The binder covered a mixed surface on Ribonuclease HII from Eubacteriales: a helical stretch rich in aromatic and aliphatic side chains, a neighbouring strand, and loops bearing both polar and aromatic residues. Every structure and binding outcome described here was predicted from models of the target–binder complex, and none was measured.

Target sequence: MIKLSIFHMNAFLRAADSCTDAVYLVCRDGTKKNINKQYDIQQDLRKQHKENKNYLRLTLDTPNYDDYLKLVYFFISNC

Starting binder, a 68-residue minibinder: SREEEIDKLVEKLGKAIDKFLDIIIKSIEEEEDEDLTKEDKKDLLKKARDFRSGGREEFLSSLRKFLA

In silico complex, binder last:
């Protein structure tokens, strides 16, 4: 699991779409939703991000080791 | 040692995060997002600065455990 503070939602979603396997968004109730290329869920995330004034803190679960590193790289490379 | 190499990598990643946060803070201050009010900008700046003081350490700790 990885917790990210998202200031640039579109850049984050592009990184998630570059992942090989599922990228799970962990919801408050503990359920997981894949967001990789799931454009309806991604639209909801963009709306939430805008409504929250260009900020969201997301908890993510990436079973694939290389995909975990892709999200780490996105986070440290200026989105 | 492996532990020393992980420590060096985590330190480099922490510095990269700090540079990213400086860029984000500067962008907010320089009106990059005209949809935000002055109060919205203050709130967003607070979130970026709070991440530097707390969330950054949590992220790096999680990353260290992942790499170990």
């Amino acid at each position: 699991m990885i917790k990210l503070s998202i200031f640039h939602m579109n850049a984050f979603l592009r990184a998630a779409d570059s992942c090989t396997d599922a990228v799970y968004l962990v919801c408050r109730d503990g359920t997981k939703k894949n967001i990789n290329k799931q454009y309806d869920i991604q639209q909801d995330l963009r709306k939430q991000h805008k409504e929250n004034k260009n900020y969201l803190r997301l908890t993510l679960d990436t079973p694939n080791y290389d995909d975990y590193l892709k999200l780490v790289y996105f986070f440290i490379s200026n989105c | 040692s492996r532990e020393e190499e992980i420590d060096k990598l985590v330190e480099k990643l922490g510095k990269a995060i700090d540079k990213f946060l400086d860029i984000i803070i500067k962008s907010i201050e320089e009106e990059e997002d005209e949809d935000l009010t002055k109060e919205d900008k203050k709130d967003l700046l607070k979130k970026a600065r709070d991440f530097r003081s707390g969330g950054r350490e949590e992220f790096l700790s999680s990353l260290r455990k992942f790499l170990a």

At the outset, the binder's first helix lay against target Phe7, His8, Ile76 and Cys79, and its loop reached target Lys50 and Lys53. Its second helix ran past target Tyr55, Phe7 and Phe75 to Tyr65 and Tyr68. Each variant was made from the best design so far, called the reference, and compared with it.

## Variant 1: Phe20 to Arg

Phe20, in the binder's first helix, rested against target Cys79. When it was mutated to Arg, computed binding went up, and the variant became the reference. Arg20 lay along target Ile76, Ser77 and Asn78 and formed a hydrogen bond to the Ser77 backbone. A long side chain with a donor at its tip probably suited this helix end, where backbone carbonyls often lack partners.

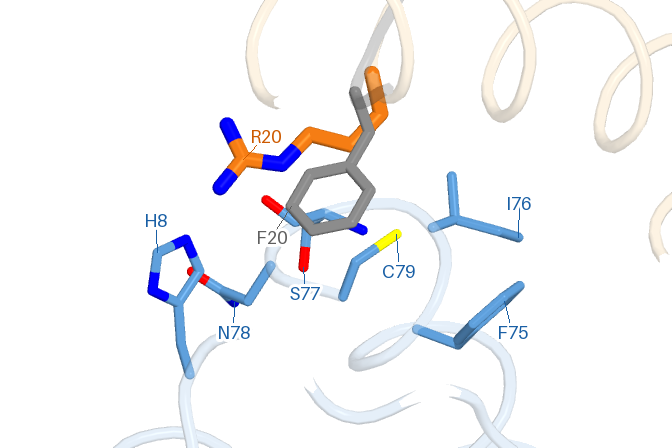
Binder Phe20 to Arg, with the old side chain in gray, the new one in orange, and target residues including Ile76, Ser77, Asn78 and Cys79 in blue. Here and below, any dashes link polar atoms that lie close in one sampled model; the description keeps to bonds found in a majority of the models.

## Variant 2: Ile24 to Thr

One turn along, binder Ile24 touched target Phe7 and Cys79. Predicted affinity was higher with Thr in its place, and the mutation was kept. Thr24 stayed against Phe7 and hydrogen-bonded to the Cys79 backbone, while binder Leu21 also came to touch Cys79. Threonine offers both a methyl and a hydroxyl, which plausibly matched a site where a ring adjoined exposed backbone.

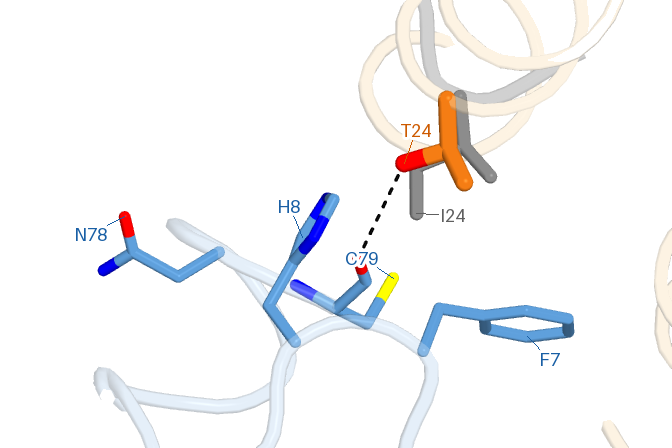
Binder Ile24 to Thr, with target Phe7, His8, Asn78 and Cys79.

## Variant 3: Lys47 to Glu

In the binder's second helix, Lys47 leaned on target Tyr55. The Glu variant ranked far lower and was dropped. Glu47 still touched Tyr55 and even gained a hydrogen bond to it, so the contacts did not explain the loss.

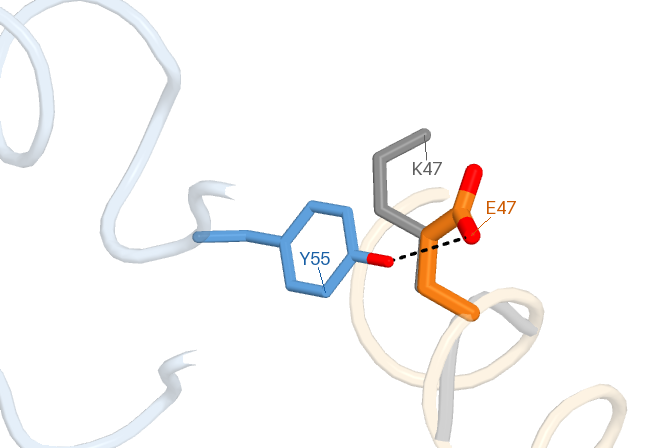
Binder Lys47 to Glu beside target Tyr55.

## Variant 4: Leu36 to Arg

Leu36, in the binder's loop, sat against target Lys53. Changing it to Arg was predicted to diminish binding sharply, so Leu stayed. Arg36 only grazed target Asn54, and the hydrogen bond from binder Asp33 to that residue disappeared. Leucine had probably covered the hydrocarbon part of the target lysine, whereas arginine brought a like charge near it and may have unsettled the loop.

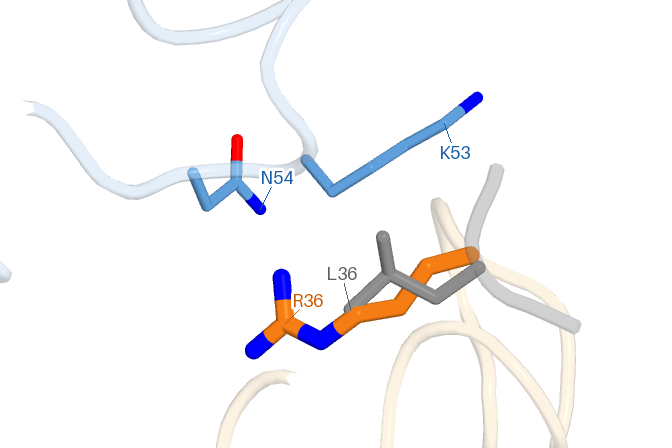
Binder Leu36 to Arg, with target Lys53 and Asn54.

## Variant 5: Asp35 to Ser and Ala48 to Leu

Binder Asp35, in the loop, formed a salt bridge with target Lys50, and Ala48, in the binder's second helix, touched target Phe7. With Ser and Leu in these respective positions, the design was much less likely to bind, by the model, and neither mutation was kept. The binder could not be placed reliably on the target, leaving no new contacts to interpret. A lost salt bridge and crowding at Phe7 were both possible causes.

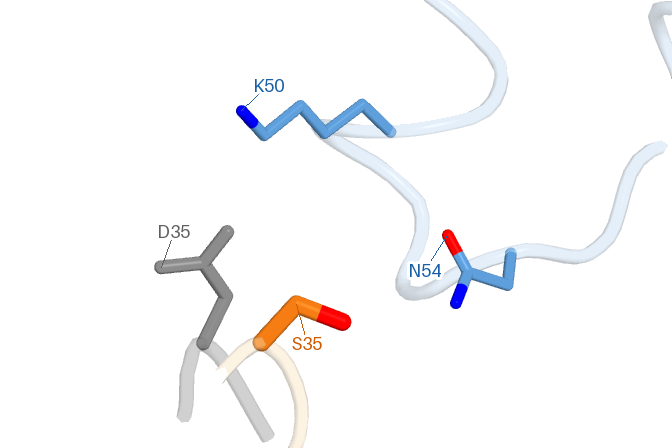
Binder Asp35 to Ser, one of the paired mutations, with target Lys50 and Asn54.

## Variant 6: Asp35 to Ser

Here binder Asp35, the partner of target Lys50, became Ser on its own. Computed binding hardly moved, and the reference stood. Ser35 lost the salt bridge and merely brushed target Lys50 and Lys53, while binder Leu36 picked up a contact with target Asn54. The bridge therefore seemed dispensable, which pointed to the bulkier Leu48, alone or in combination with Ser35, as the cause of the previous drop.

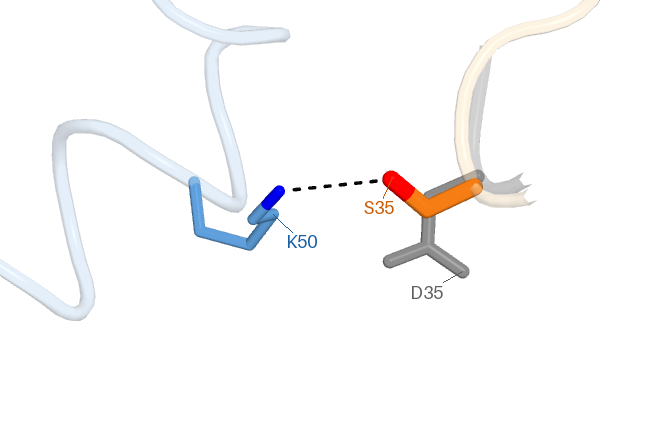
Binder Asp35 to Ser beside target Lys50.

## Variant 7: Phe66 to Met

Near the end of the binder's second helix, Phe66 contacted target Tyr65, Tyr68 and Leu69. The Met variant ranked about level with the reference and was not adopted. Met66 gave up Leu69 but held both tyrosines, suggesting that a flexible hydrophobic side chain could stand in for the ring.

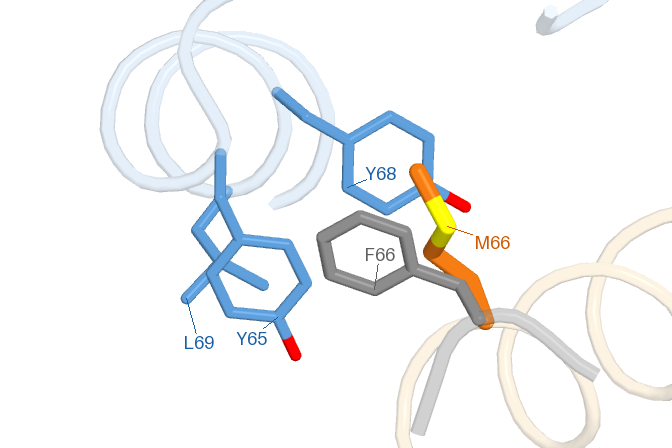
Binder Phe66 to Met, with target Tyr65, Tyr68 and Leu69.

## Variant 8: Leu67 to His

Binder Leu67, next along the helix, had only glancing contact with target Tyr65. Predicted affinity was lower with His, and Leu was retained. His67 did form a hydrogen bond to Tyr65. At the rim of an interface such a bond competes with water, and it may not have repaid the loss of leucine's hydrophobicity and preference for helices.

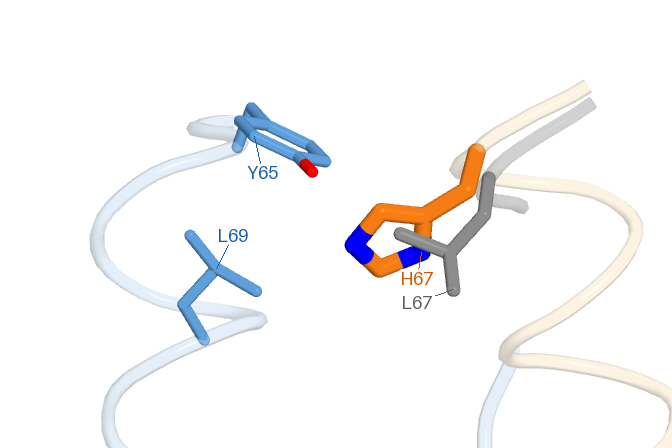
Binder Leu67 to His, with target Tyr65 and Leu69.

## Variant 9: Phe51 to Leu

Phe51, midway along the binder's second helix, met target Phe75. Its mutation to Leu was predicted to boost binding greatly, giving a new reference. Leu51 kept the Phe75 contact, and in the binder's first helix Ile17 now reached target Phe75 and Ile28 reached target Phe7. The smaller side chain may have let both helices settle more closely around these rings.

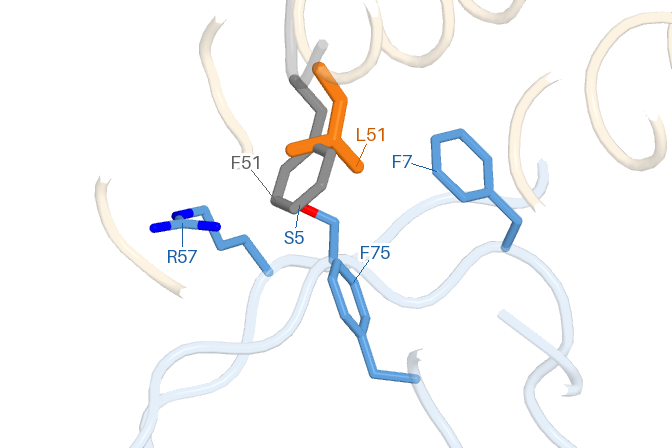
Binder Phe51 to Leu, with target Ser5, Phe7, Arg57 and Phe75.

## Variant 10: Ala16 to Lys

Ala16, in the binder's first helix, lay just within reach of target Ile76. With Lys there, predicted affinity was essentially unchanged, so Ala remained. Lys16 made fuller contact with Ile76, but the cost of restraining a flexible side chain perhaps offset the benefit.

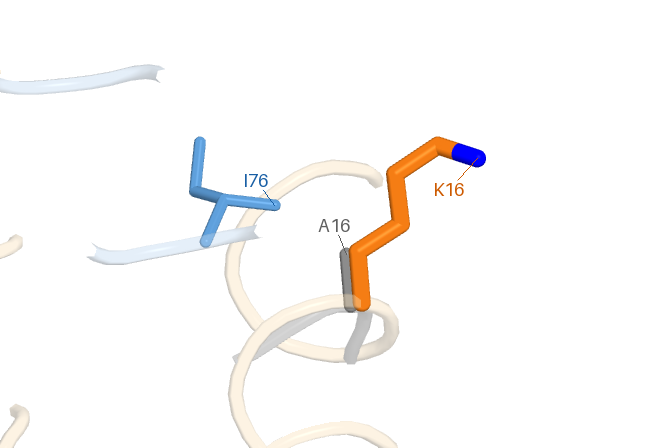
Binder Ala16 to Lys beside target Ile76.

## Variant 11: Ile17 to Phe and Ser27 to Glu

Both mutations fell in the binder's first helix, where Ile17 touched target Phe75 and Ile76 and Ser27 had no lasting partner. With Phe17 and Glu27 together, computed binding went up, and both were carried forward.

Phe17 met the same target residues as before, Glu27 hydrogen-bonded to target His8, and binder Phe59 gained contact with target Ile76. In exchange, binder Arg20 lost its hydrogen bond to target Ser77 and a contact with target Cys79, and binder Glu58 lost a salt bridge to target Lys3. The larger ring or the new polar contact could have helped, but this variant could not separate them.

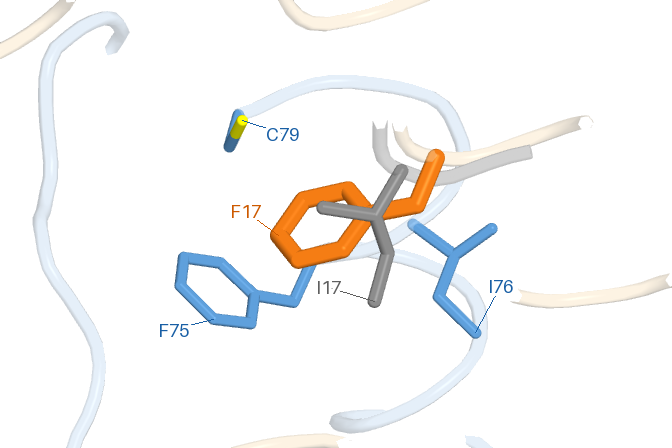
Binder Ile17 to Phe, one of the paired mutations, with target Phe75, Ile76 and Cys79.

## Variant 12: Glu27 to Arg

Binder Glu27, hydrogen-bonded to target His8, was changed to Arg. The variant ranked lower and was set aside. Arg27 only skimmed target Phe7, His8 and Cys79, although binder Arg20 regained its bond to the target Ser77 backbone. The result suggested that the link to His8 was useful, and that an acidic acceptor suited this histidine better than a positively charged donor.

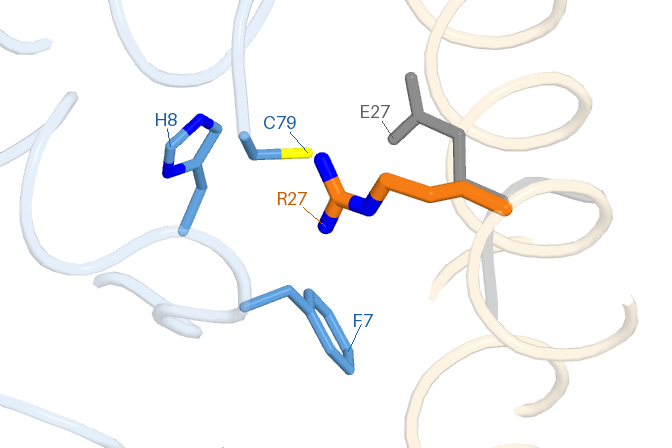
Binder Glu27 to Arg, with target Phe7, His8 and Cys79.

## Variant 13: Ser62 to Glu

Ser62, in the binder's second helix, made marginal contact with target Tyr68. By the model, the Glu variant was about as likely to bind as the reference, which stayed in place. Glu62 was equally peripheral to Tyr68, and its charge apparently found no partner on the target.

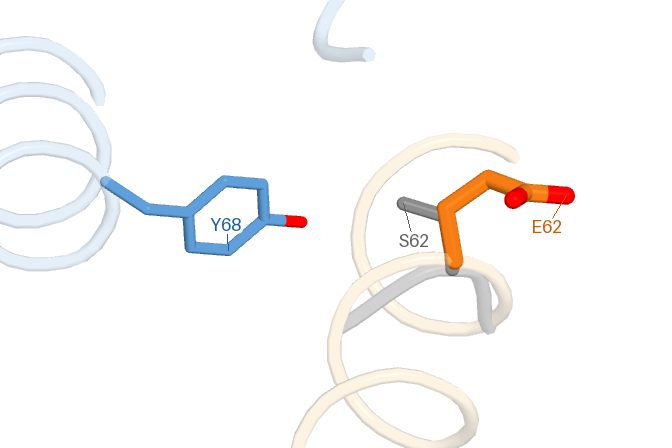
Binder Ser62 to Glu beside target Tyr68.

## Variant 14: Lys12 to Trp

Lys12, in the binder's first helix, made no persistent contact with the target. Computed binding held steady when it became Trp, and the mutation was not kept. Trp12 did not engage the target either, so its large ring presumably had nothing there to cover.

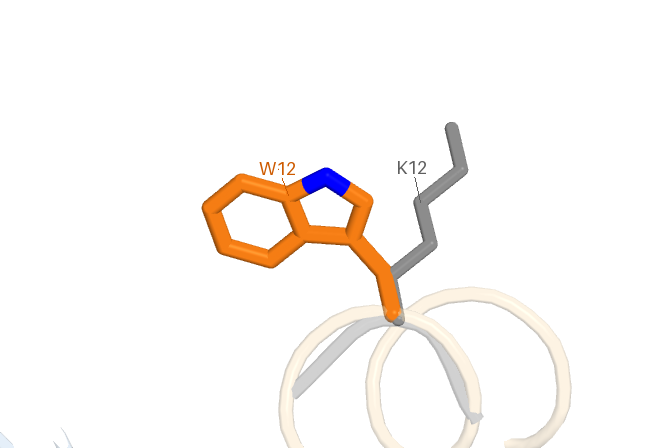
Binder Lys12 to Trp, with no target residue near enough to be drawn.

## Variant 15: Lys47 to Glu

Binder Lys47, now touching target Phe7 as well as Tyr55, was again mutated to Glu. This time predicted affinity was about the same, and the reference kept Lys. Glu47 preserved both contacts and added a hydrogen bond to Tyr55. That bond had also formed in variant 3, before the binder acquired Leu51, Phe17 and Glu27, so the mutation's cost seemed to depend on the surrounding design.

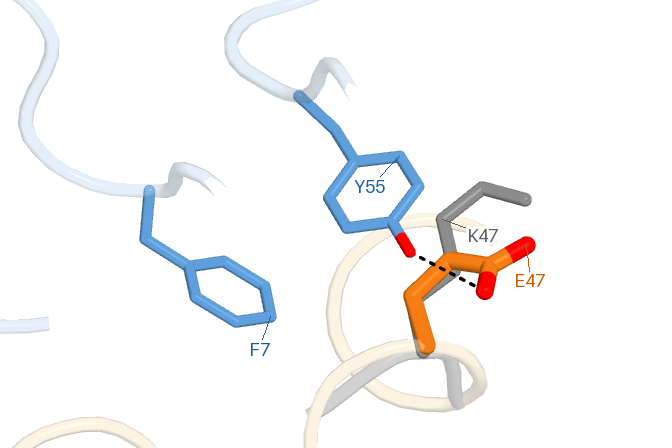
Binder Lys47 to Glu, with target Phe7 and Tyr55.

## Variant 16: Phe17 to Leu and Lys47 to Glu

Binder Phe17, against target Phe75 and Ile76, became Leu, while binder Lys47, against target Phe7 and Tyr55, became Glu. The pair ranked on a par with the reference and did not replace it. Both positions kept their partners, and Glu47 again hydrogen-bonded to Tyr55. Binder Arg20 recovered its bond to target Ser77, and binder Glu58 formed salt bridges with target Lys3 and Arg57. Since Glu47 alone had been neutral, Leu appeared to serve about as well as Phe at position 17.

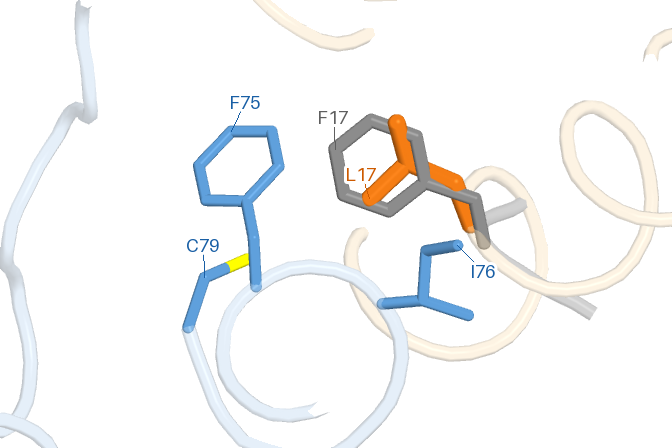
Binder Phe17 to Leu, one of the paired mutations, with target Phe75, Ile76 and Cys79.

## The final design and what the predictions favored

The best design was variant 11, which carried Ile17 to Phe, Phe20 to Arg, Ile24 to Thr, Ser27 to Glu and Phe51 to Leu. It ranked far higher than the starting binder, and its interface was modelled with confidence.

Final sequence: SREEEIDKLVEKLGKAFDKRLDITIKEIEEEEDEDLTKEDKKDLLKKARDLRSGGREEFLSSLRKFLA

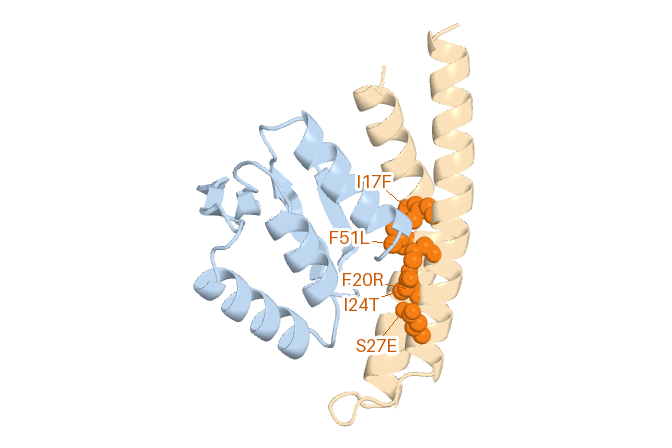
The whole final complex, with the target in pale blue, the binder in pale orange, and side chains that differ from the start as orange spheres.

The predictions favored well-fitted hydrophobic side chains around target Phe7, Phe75 and Ile76. In the binder this meant Leu rather than Phe at 51 and Phe or Leu at 17, supported by Leu13, Ile28, Leu44 and Phe59, which were never varied. Either Phe or Met at binder position 66 covered target Tyr65 and Tyr68.

Beside that core, the predictions preferred polar binder residues: Arg20 along the end of the target helix, Thr24 at the backbone of target Cys79, and Glu27 facing target His8. They disfavored Arg at binder positions 27 and 36, His at 67, and probably added bulk at 48, while Glu at 47 was neutral at best. An extra hydrogen bond or salt bridge was no guarantee of higher predicted affinity, and the largest single gain came from making a hydrophobic side chain smaller.